# Minibinder design against a HicB family antitoxin

The target is a bacterial type II toxin-antitoxin system HicB family antitoxin, possibly a single domain of it.

Target sequence: MPFSLLVERWGVSYLGFVPELPGCQVEATALDALVEIAPEIVAAHLDWRCRHGLPAPACGTIEVRVSELREALPGGCGPCFTADRQAPSAQAIDGALRVGEAALAELVALYRLAYPAWQAASAPPAGWSPDEVLRHVAELDLWYASRLSRGGRLEVDLPADPVAAVLVAGRAFASIVRLIPIEQRGAVFEHNGEEWTLAKALRRRTGHLREHAPQLGVWIPEGR

Starting binder sequence: MATRKLRIDLDGDGEPDIEAVLTPDSPFTRLPYDEDNDPEEVIAAIKEALKFVWDNAEVVEEGASQRALMDELNRHLDLVKRRL

Folding the sequences together gives this model.
């Protein structure tokens, strides 16, 4: 059975999300290329799930099919797909949150290796420091949670320590999501002209947590 | 006291500051606001940063995805708009 691919077009870039596999994202500069590489990316993501003790469906041949394609608005955060308007089941919520926990644990482990290497670098490198990466991740977890309310305001005092900050923010996101009553899990909120739903927030957040791992990996001296 | 930034009870990091200049290398670390700046000018600068990130593949290649940068800039836009 093929996996679904929800595709955003961002000017000349295409980003695909696999709704059956929160955290699985595919990116390319052409739609045909996106679809061609997607099975390989899904296979890598299923392997990642296994290494982290997460459920991974047993699949023979991996096939992927574009189920929806939308244009991203310039200056926006990405569309709300038709699939995002479905209220996720309790099992889907738990699955996405467990992927997020694994992704955060991975980021913390990578940070603990990356920070000393960054600190020892003889010239200040361009881009974000490991502290800035974790701070960004923490702030965006709160921001994604804030999309699930009418006012979009969420205030949580984050610890100064970056590791503690991402863990506190991640727990806040999970707690807010788990407290949404069943009858409100399909609610649609509008922020800055774009729609947000619980399904969209879960999809965006889990993907975001996974995509920063390579960014920290730049600092880790593994060479092999 | 150097450059100040807009703060909303998230001062657990204790650090202010990113001054005001977006660059191709690290647009997020150089957002153009602090609490002394006119909020309307900061909003305009964030909107220019959003356009810059949208238009430039090289920003995407510096480690953070174009999408993560857009989300971060929209988060800052929310923070500044609440001062109005």
């Amino acid at each position: 059975m093929p996996f679904s691919l929800l595709v955003e077009r961002w000017g000349v870039s295409y980003l695909g999300f696999v709704p059956e596999l929160p955290g699985c994202q595919v990116e390319a500069t052409a739609l045909d290329a996106l679809v061609e590489i997607a099975p390989e990316i899904v296979a890598a993501h299923l392997d990642w799930r296994c290494r982290h003790g997460l459920p991974a469906p047993a699949c023979g041949t991996i096939e992927v099919r574009v189920s929806e394609l939308r244009e991203a608005l310039p200056g926006g955060c990405g569309p709300c797909f038709t699939a995002d308007r479905q209220a996720p089941s309790a099992q889907a919520i738990d699955g996405a949150l467990r992927v997020g926990e694994a992704a955060l644990a991975e980021l913390v482990a990578l940070y603990r290796l990356a920070y000393p290497a960054w600190q020892a670098a003889s010239a200040p490198p361009a881009g974000w420091s490991p502290d800035e990466v974790l701070r960004h991740v923490a702030e965006l977890d709160l921001w994604y949670a804030s999309r699930l309310s009418r006012g979009g305001r969420l205030e949580v005092d984050l610890p100064a320590d970056p590791v503690a900050a991402v863990l506190v923010a991640g727990r806040a996101f999970a707690s807010i999501v788990r407290l949404i009553p069943i009858e409100q899990r399909g609610a649609v909120f509008e922020h800055n002209g774009e729609e947000w739903t619980l399904a969209k927030a879960l999809r965006r957040r889990t993907g975001h947590l996974r995509e920063h791992a390579p960014q920290l990996g730049v600092w880790i001296p593994e060479g092999r | 006291m150097a450059t100040r930034k807009l703060r909303i009870d998230l001062d657990g990091d204790g650090e202010p500051d990113i001054e005001a200049v977006l660059t191709p290398d690290s647009p997020f670390t150089r957002l153009p606001y602090d609490e002394d700046n006119d909020p309307e000018e900061v909003i305009a600068a964030i909107k220019e940063a959003l356009k810059f990130v949208w238009d430039n593949a090289e920003v995407v290649e510096e480690g953070a995805s174009q999408r993560a940068l857009m989300d971060e800039l929209n988060r800052h836009l929310d923070l500044v708009k609440r001062r109005l």

All structures and binding changes here are computed predictions, not measurements.

1. With Gly63Pro + Arg75Tyr introduced, the predicted affinity of the binder for the target falls steeply. In the starting design, binder Arg75 lies against target Leu140 and Trp143 and forms a salt bridge with Glu139, while binder Gly63 only grazes target Gln215. Tyrosine gives up the charge and proline restricts the backbone, but the variant has no reliable docking to show which matters. The starting design remains the running best.

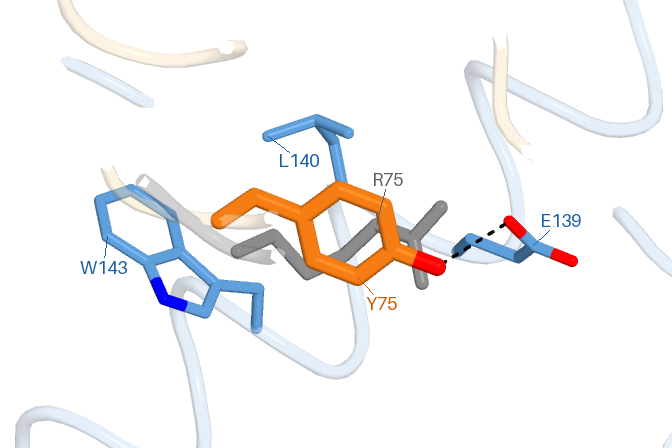
Binder Arg75Tyr near target Glu139, Leu140 and Trp143, with the old side chain gray, the new one orange and target residues blue. Throughout, dashed lines are the polar contacts of just the one model drawn; some don't hold up in repeat predictions, and the text doesn't count them.

2. With Trp54Leu + Ala64Ser applied, binding is predicted to be greatly reduced. Binder Trp54, in the first helix, rests on target Trp10, Ala72, Leu73 and Pro74, and binder Ala64 touches target Trp128. Leucine may be too small to cover that patch, and serine makes a nonpolar contact polar. No dependable complex emerges, and both are dropped.

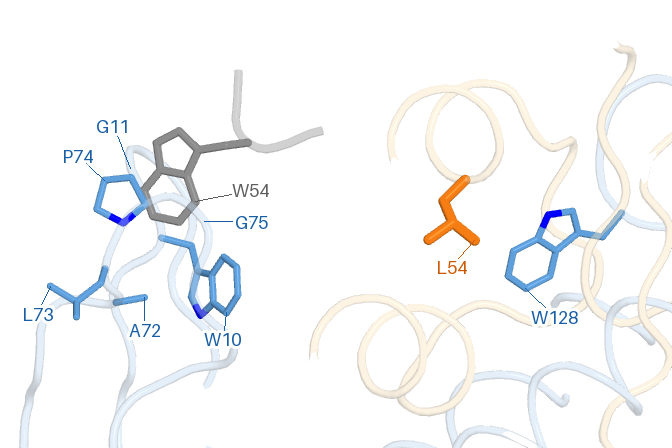
Binder Trp54Leu, overlaid on the earlier pose, near target Trp10, Ala72, Leu73 and Pro74.

3. Against the running best, Gly12Gln + Ala68Ser is predicted to bind about equally well. Binder loop position 12 makes no lasting contact with either residue. Ala68, in the binder's second helix, hardly reaches target His136, His208, Glu211 and His212, whereas serine hydrogen-bonds to Glu211. The binder also shifts and its Leu69 leaves target Trp128, which may cancel the gain. Neither mutation is kept.

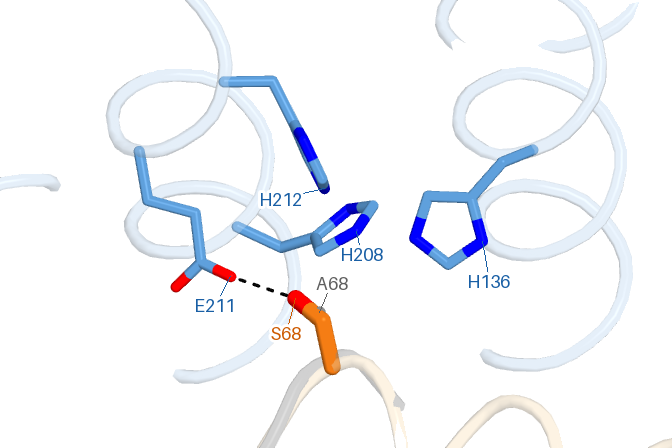
Binder Ala68Ser with target His136, His208, Glu211 and His212.

4. Within the binder, the Ala57Arg + Ala68Asp + Arg75Tyr change greatly increases predicted affinity. Binder Asp68 hydrogen-bonds to target His136, His208 and His212. A carboxylate suits this cluster of hydrogen-bond donors, apparently enough to offset the nearby negative charge of target Glu211. Binder Arg57 reaches target Trp10 and Gly11, where alanine made no lasting contact, and binder Tyr75 lies on target Glu139 and Trp143 without the old salt bridge. The binder repositions, extending its Trp54 onto target Gly75 and Gly76 and losing the bond from its Ser65 to target Glu211. Asp68 is a plausible driver but is not isolated. All three mutations enter the running best.

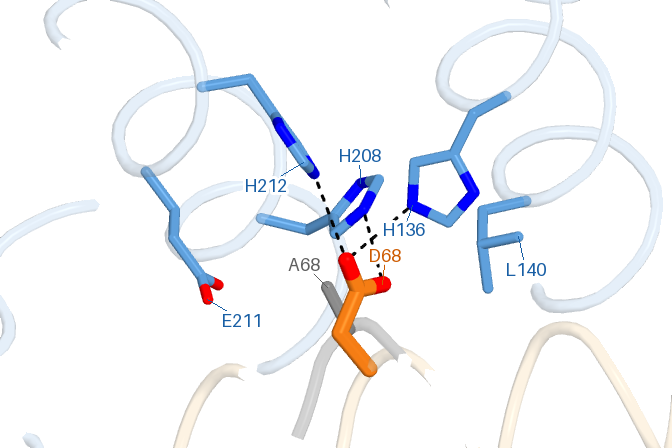
Binder Ala68Asp with target His136, Leu140, His208, Glu211 and His212.

5. With Arg57Met + Arg67Glu + His76Gln + Lys81Ile introduced, predicted affinity drops sharply. Binder Arg67 forms a salt bridge with target Glu8, hydrogen-bonds to the Gly76 backbone and lies along Trp10 and Arg204. Glutamate would turn the attraction to Glu8 into repulsion. Binder Arg57 on target Trp10 and binder His76, bonded to target Glu139, are replaced too, along with the marginal Lys81. The variant cannot be placed with confidence and is discarded.

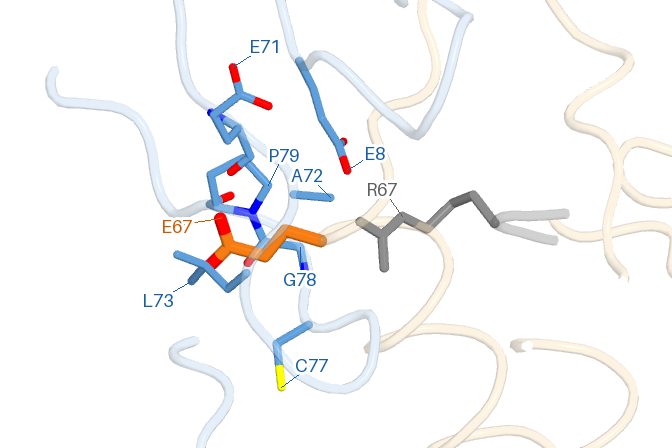
Binder Arg67Glu, overlaid on the earlier pose, near target Glu8, Leu73, Cys77 and Gly78.

6. With Pro24Met + Glu62Gly + Arg67Asn + Lys81His applied, binding is expected to be much weaker. Binder Pro24 and Lys81 contribute little contact, and removing binder Glu62 should ease repulsion from target Glu27. Suspicion therefore falls on Asn67, which is neutral and probably too short to span target Glu8 and Trp10, although a glycine could also loosen the binder's loop. No reliable docking settles this, and the running best stands.

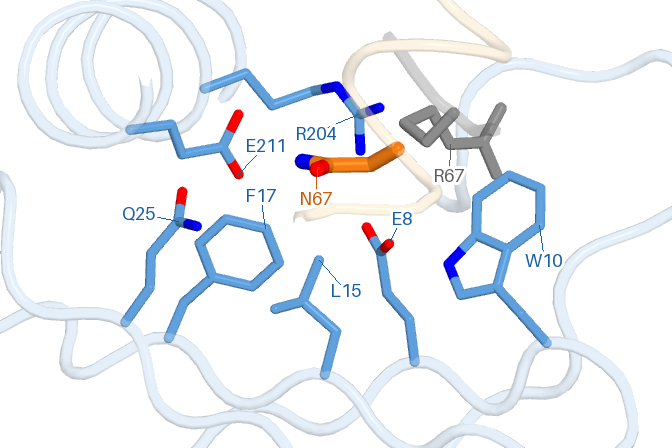
Binder Arg67Asn near target Glu8, Trp10, Leu15 and Arg204.

7. Compared with the running best, Asp25Thr + Asp71Tyr + Arg82Leu is predicted to be far worse. Binder Asp71 sits against target Leu140 and Trp143 and pairs with Arg204, so tyrosine removes a salt bridge and may crowd the site. Leucine cannot make binder Arg82's side-chain hydrogen bonds to the target backbone at Gly152 and Leu154. Binder Asp25 has no stable partner to lose. The variant's placement is uncertain, and it is set aside.

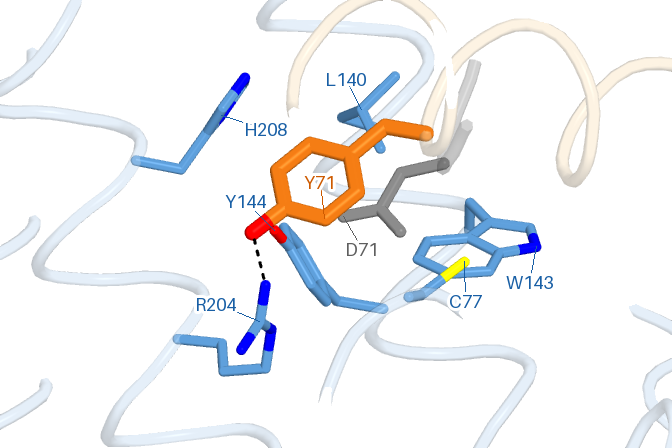
Binder Asp71Tyr near target Leu140, Trp143, Tyr144 and Arg204.

8. The binder's Ser26Leu + Arg67Tyr + Glu72Tyr + Asn74Asp change greatly decreases its predicted affinity. It again removes the salt bridge from binder Arg67 to target Glu8, and it puts a bulky ring where binder Glu72 hydrogen-bonds to target His136. Binder Asn74 touches target Trp143, while binder Ser26 only brushes target Gly127. With no credible complex, the effects cannot be separated, and none is retained.

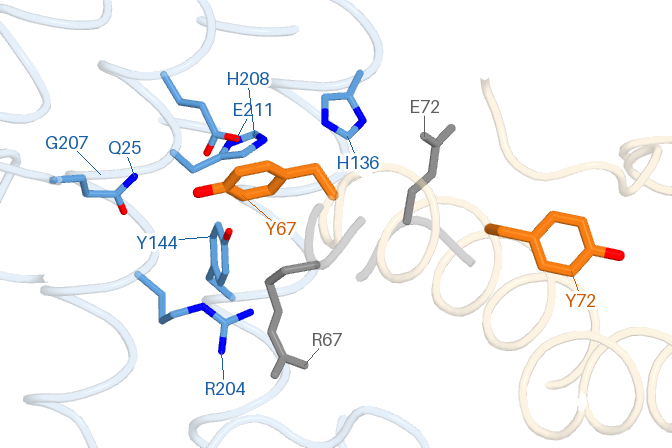
Binder Arg67Tyr + Glu72Tyr, overlaid on the earlier pose, near target His136, Arg204, His208 and Glu211.

9. With Glu62Lys + Ser65Tyr + Asn74Trp + Tyr75Leu introduced, computed affinity falls a long way. Binder Lys62 might be expected to complement target Glu27. However, binder positions 74 and 75 both lie on target Trp143, and one grows considerably while the other loses its ring. Binder Ser65, which has no lasting contact, also becomes bulky. Disturbed packing is a reasonable guess, since no trustworthy docking is found. The running best is unchanged.

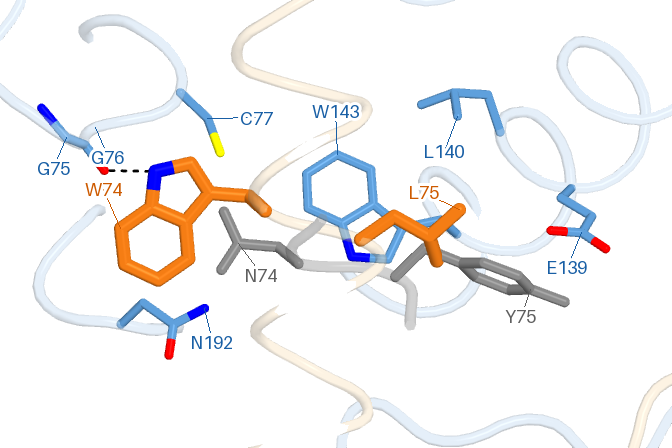
Binder Asn74Trp + Tyr75Leu near target Glu139, Leu140, Trp143 and Asn192.

10. With Ser26Pro + Glu58Ile + Met70Val applied, predicted binding is strongly reduced. Binder Ile58 loses the glutamate's salt bridge to target Arg9 and its contact with Gly11. Binder Val70 still touches target Trp10 and Gly76, and Pro26 gives up only a faint contact with target Gly127. The binder shifts, moving its Arg57 from target Trp10 and Gly11 to Val12. A weaker hold on this target strand may explain the loss, as may valine's poor fit to a helix. The mutations are dropped.

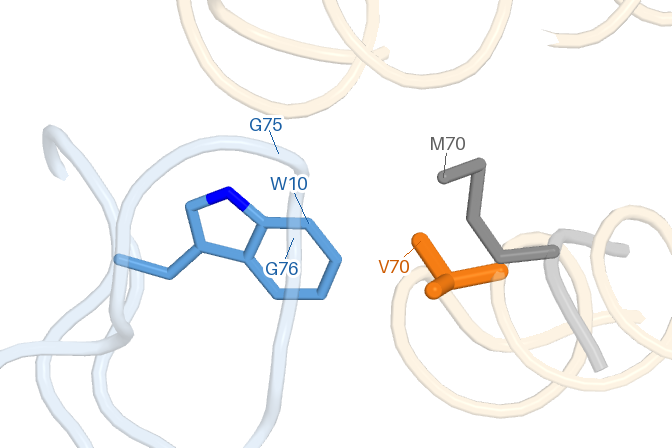
Binder Met70Val with target Trp10, Gly75 and Gly76.

11. Relative to the running best, Phe28Tyr + Glu61Lys + Lys81Ser is predicted to bind far less well. Binder Glu61 lies on target Val12 and Thr29 and bonds through its backbone to Ser13, and binder Phe28 makes a backbone bond to target Trp128. Binder Lys81 scarcely meets the target. Backbone bonds could in principle survive these substitutions, so the contacts do not readily explain why the variant has no convincing docking. It is not kept.

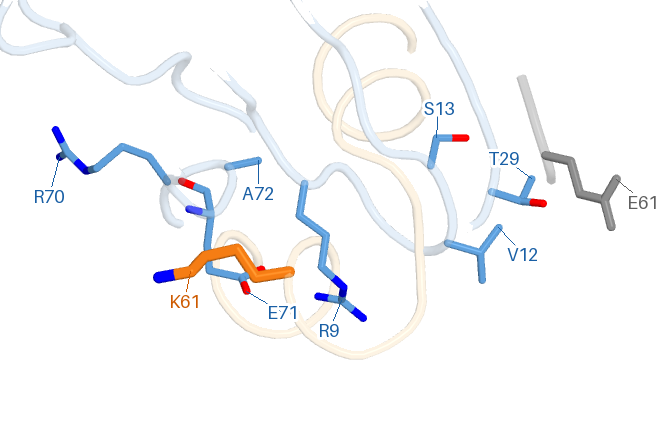
Binder Glu61Lys, overlaid on the earlier pose, near target Arg9, Val12, Ser13 and Thr29.

12. Within the binder, Gly63Pro + Glu72Ala + Asn74Asp + Arg82Gly increases predicted affinity. Binder Pro63 replaces glycine's backbone bonds to target Ser13 and Glu27 with packing against Trp10, Ser13, Leu15 and Glu27. Proline suits the start of a helix and offers this surface a nonpolar ring. Binder Ala72 gives up a bond to target His136 but removes a negative charge near Glu139. Binder Asp74 stays on target Trp143, though close to Glu194, and binder Gly82 makes a backbone bond to target Arg153. Binder residues 28 to 30 also gain contacts with target Gly127 and Trp128. All four mutations are carried forward. Pro63 and Tyr75, the pair from trial 1, now coexist, so their effect evidently depends on the surrounding sequence.

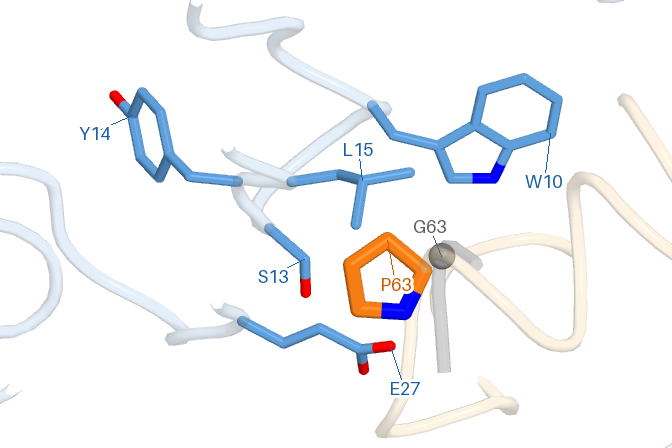
Binder Gly63Pro with target Trp10, Ser13, Tyr14, Leu15 and Glu27.

13. With Asn37His + Met70Leu introduced, predicted affinity holds steady. Binder position 37 makes no lasting contact before or after. Binder Leu70 keeps methionine's contacts with target Trp10 and Gly76, though not Gly75, suggesting that a similar nonpolar side chain suffices. Binder Arg67 switches its salt bridge from target Glu8 to Glu211. The running best stays as it is.

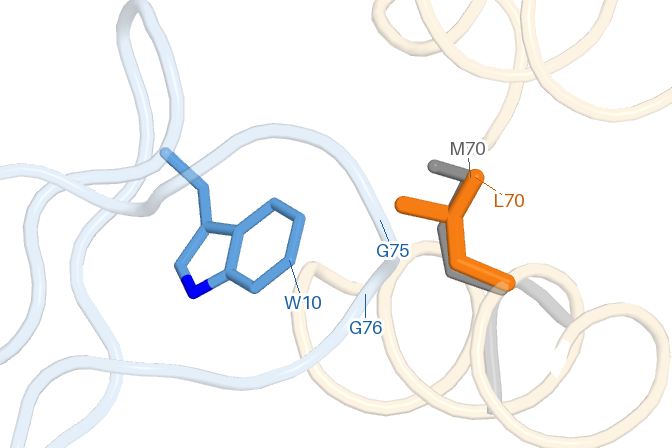
Binder Met70Leu with target Trp10, Gly75 and Gly76.

14. With Trp54Phe + Arg57Gln + Glu62Asp applied, binding is expected to be greatly diminished. Binder Arg57 no longer has a stable contact in the running best, and Asp62 retains the negative charge that sits near target Glu27. That points toward binder Trp54, which spans target Trp10, Ala72 and Pro74 to Gly76. Phenylalanine, like leucine earlier, may cover too little of this patch. The variant has no reliable placement to confirm this and is discarded.

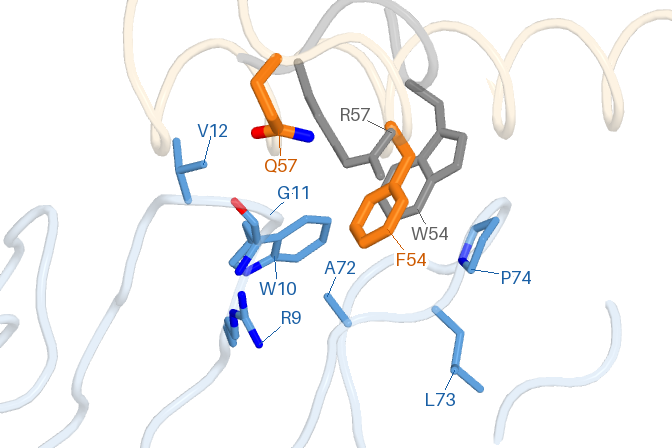
Binder Trp54Phe + Arg57Gln near target Trp10, Gly11, Ala72, Leu73 and Pro74.

15. Against the running best, Phe28Trp + Asp74Tyr is predicted to be roughly equivalent. Binder Trp28 covers the same target residues as phenylalanine, Ala126 to Trp128. Binder Tyr74 stays on target Trp143, adds contact with Asn192 and bonds to the Gly75 backbone. Meanwhile binder Leu69 leaves target Trp128 and binder Met70 leaves target Trp10, perhaps balancing the gains. Both positions accept larger rings, but neither mutation is adopted.

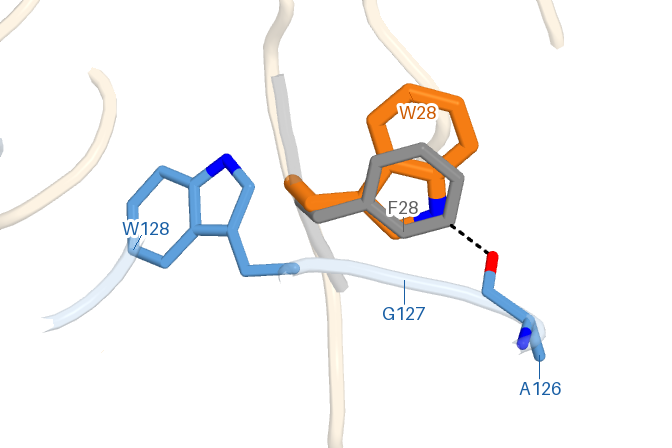
Binder Phe28Trp with target Ala126, Gly127 and Trp128.

16. The binder's Pro63Phe + Asp68Asn + Asp78Glu change sharply decreases its predicted affinity. Each mutation alters an established contact. Phenylalanine may not fit where binder Pro63 meets target Trp10 and Leu15. Asparagine removes the charge that binder Asp68 presents to the target histidines, and glutamate lengthens the side chain by which binder Asp78 pairs with target Arg147. No dependable complex shows which is responsible, and all are dropped.

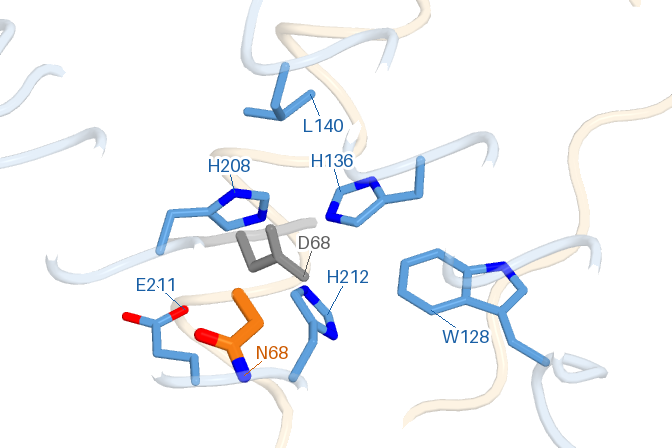
Binder Asp68Asn, overlaid on the earlier pose, near target His136, His208, Glu211 and His212.

17. With Thr29Val + Glu62Ser introduced, predicted affinity rises. Binder Ser62 hydrogen-bonds to target Glu27, where glutamate placed a like charge. Binder Val29 keeps threonine's backbone bond to target Trp128 and suits a strand. Turning repulsion into a hydrogen bond is the likelier explanation, although the mutations are not tested separately. Both join the running best.

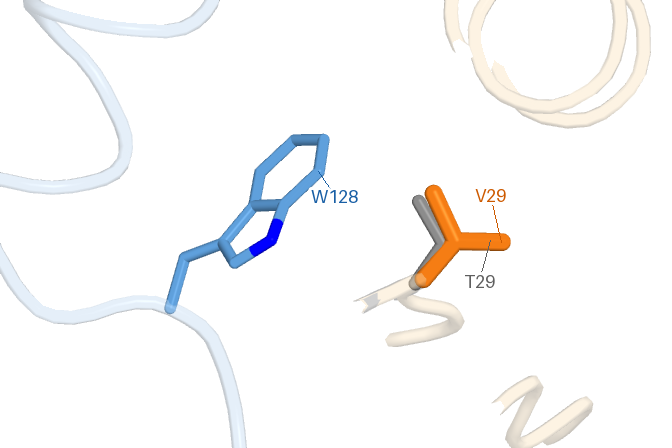
Binder Thr29Val with target Trp128.

18. With Arg67Gln + Tyr75Phe + His76Phe applied, predicted binding is much reduced. Glutamine cannot preserve binder Arg67's salt bridge to target Glu8. Binder Phe75 lacks the hydroxyl of the tyrosine that lies on target Glu139 and Trp143, while binder His76 only skims Glu139. The variant does not dock convincingly and is not kept. The loss is consistent with the other replacements of Arg67, though each comes with additional mutations.

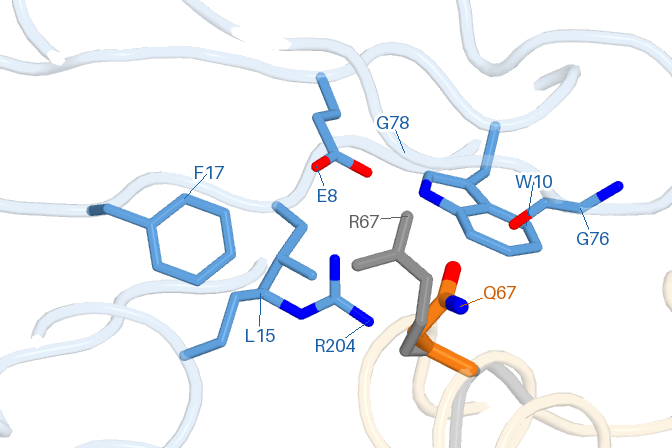
Binder Arg67Gln, overlaid on the earlier pose, near target Glu8, Trp10, Leu15 and Arg204.

The best design overall comes from trial 17 and carries Thr29Val + Ala57Arg + Glu62Ser + Gly63Pro + Ala68Asp + Glu72Ala + Asn74Asp + Arg75Tyr + Arg82Gly. It is predicted to bind far better than the start, with a confidently modelled interface.

Final binder sequence: MATRKLRIDLDGDGEPDIEAVLTPDSPFVRLPYDEDNDPEEVIAAIKEALKFVWDNREVVESPASQRDLMDALDYHLDLVKGRL

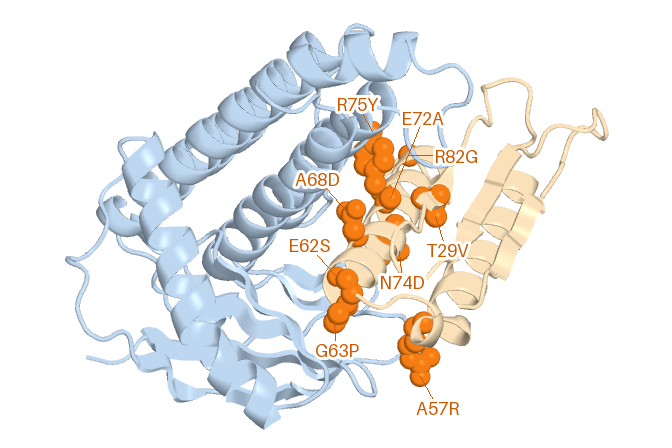
The final complex, with the target pale blue, the binder pale orange and side chains that differ from the start as orange spheres.

The predictions favor a binder whose second helix matches the target's charged and polar groups. Binder Asp68 meets target His136, His208 and His212, binder Asp71 pairs with target Arg204, and binder Asp78 pairs with target Arg147. Position 67 appears to need arginine's length and charge, to lie along target Trp10 and reach a glutamate. Just before the helix, the favored residue at 62 is a small neutral hydrogen-bond donor facing target Glu27.

Around these polar contacts, the predictions favor packing on the target's tryptophans. Binder Trp54 and Pro63 cover target Trp10, with methionine or leucine at 70 beside target Gly76. Binder Tyr75 lies on target Trp143, and neighboring position 74 accepts aspartate or tyrosine. At target Ala126 to Trp128, the binder supplies phenylalanine or tryptophan at 28 and a backbone bond from 29, while its Arg30 pairs with target Glu132.

The changes to avoid are shrinking binder Trp54, replacing Arg67, removing the charge of Asp68 or Asp71, and putting a bulky ring at 63. Each appears only in variants with much weaker predicted binding, but always alongside other mutations, so these cautions remain inferences.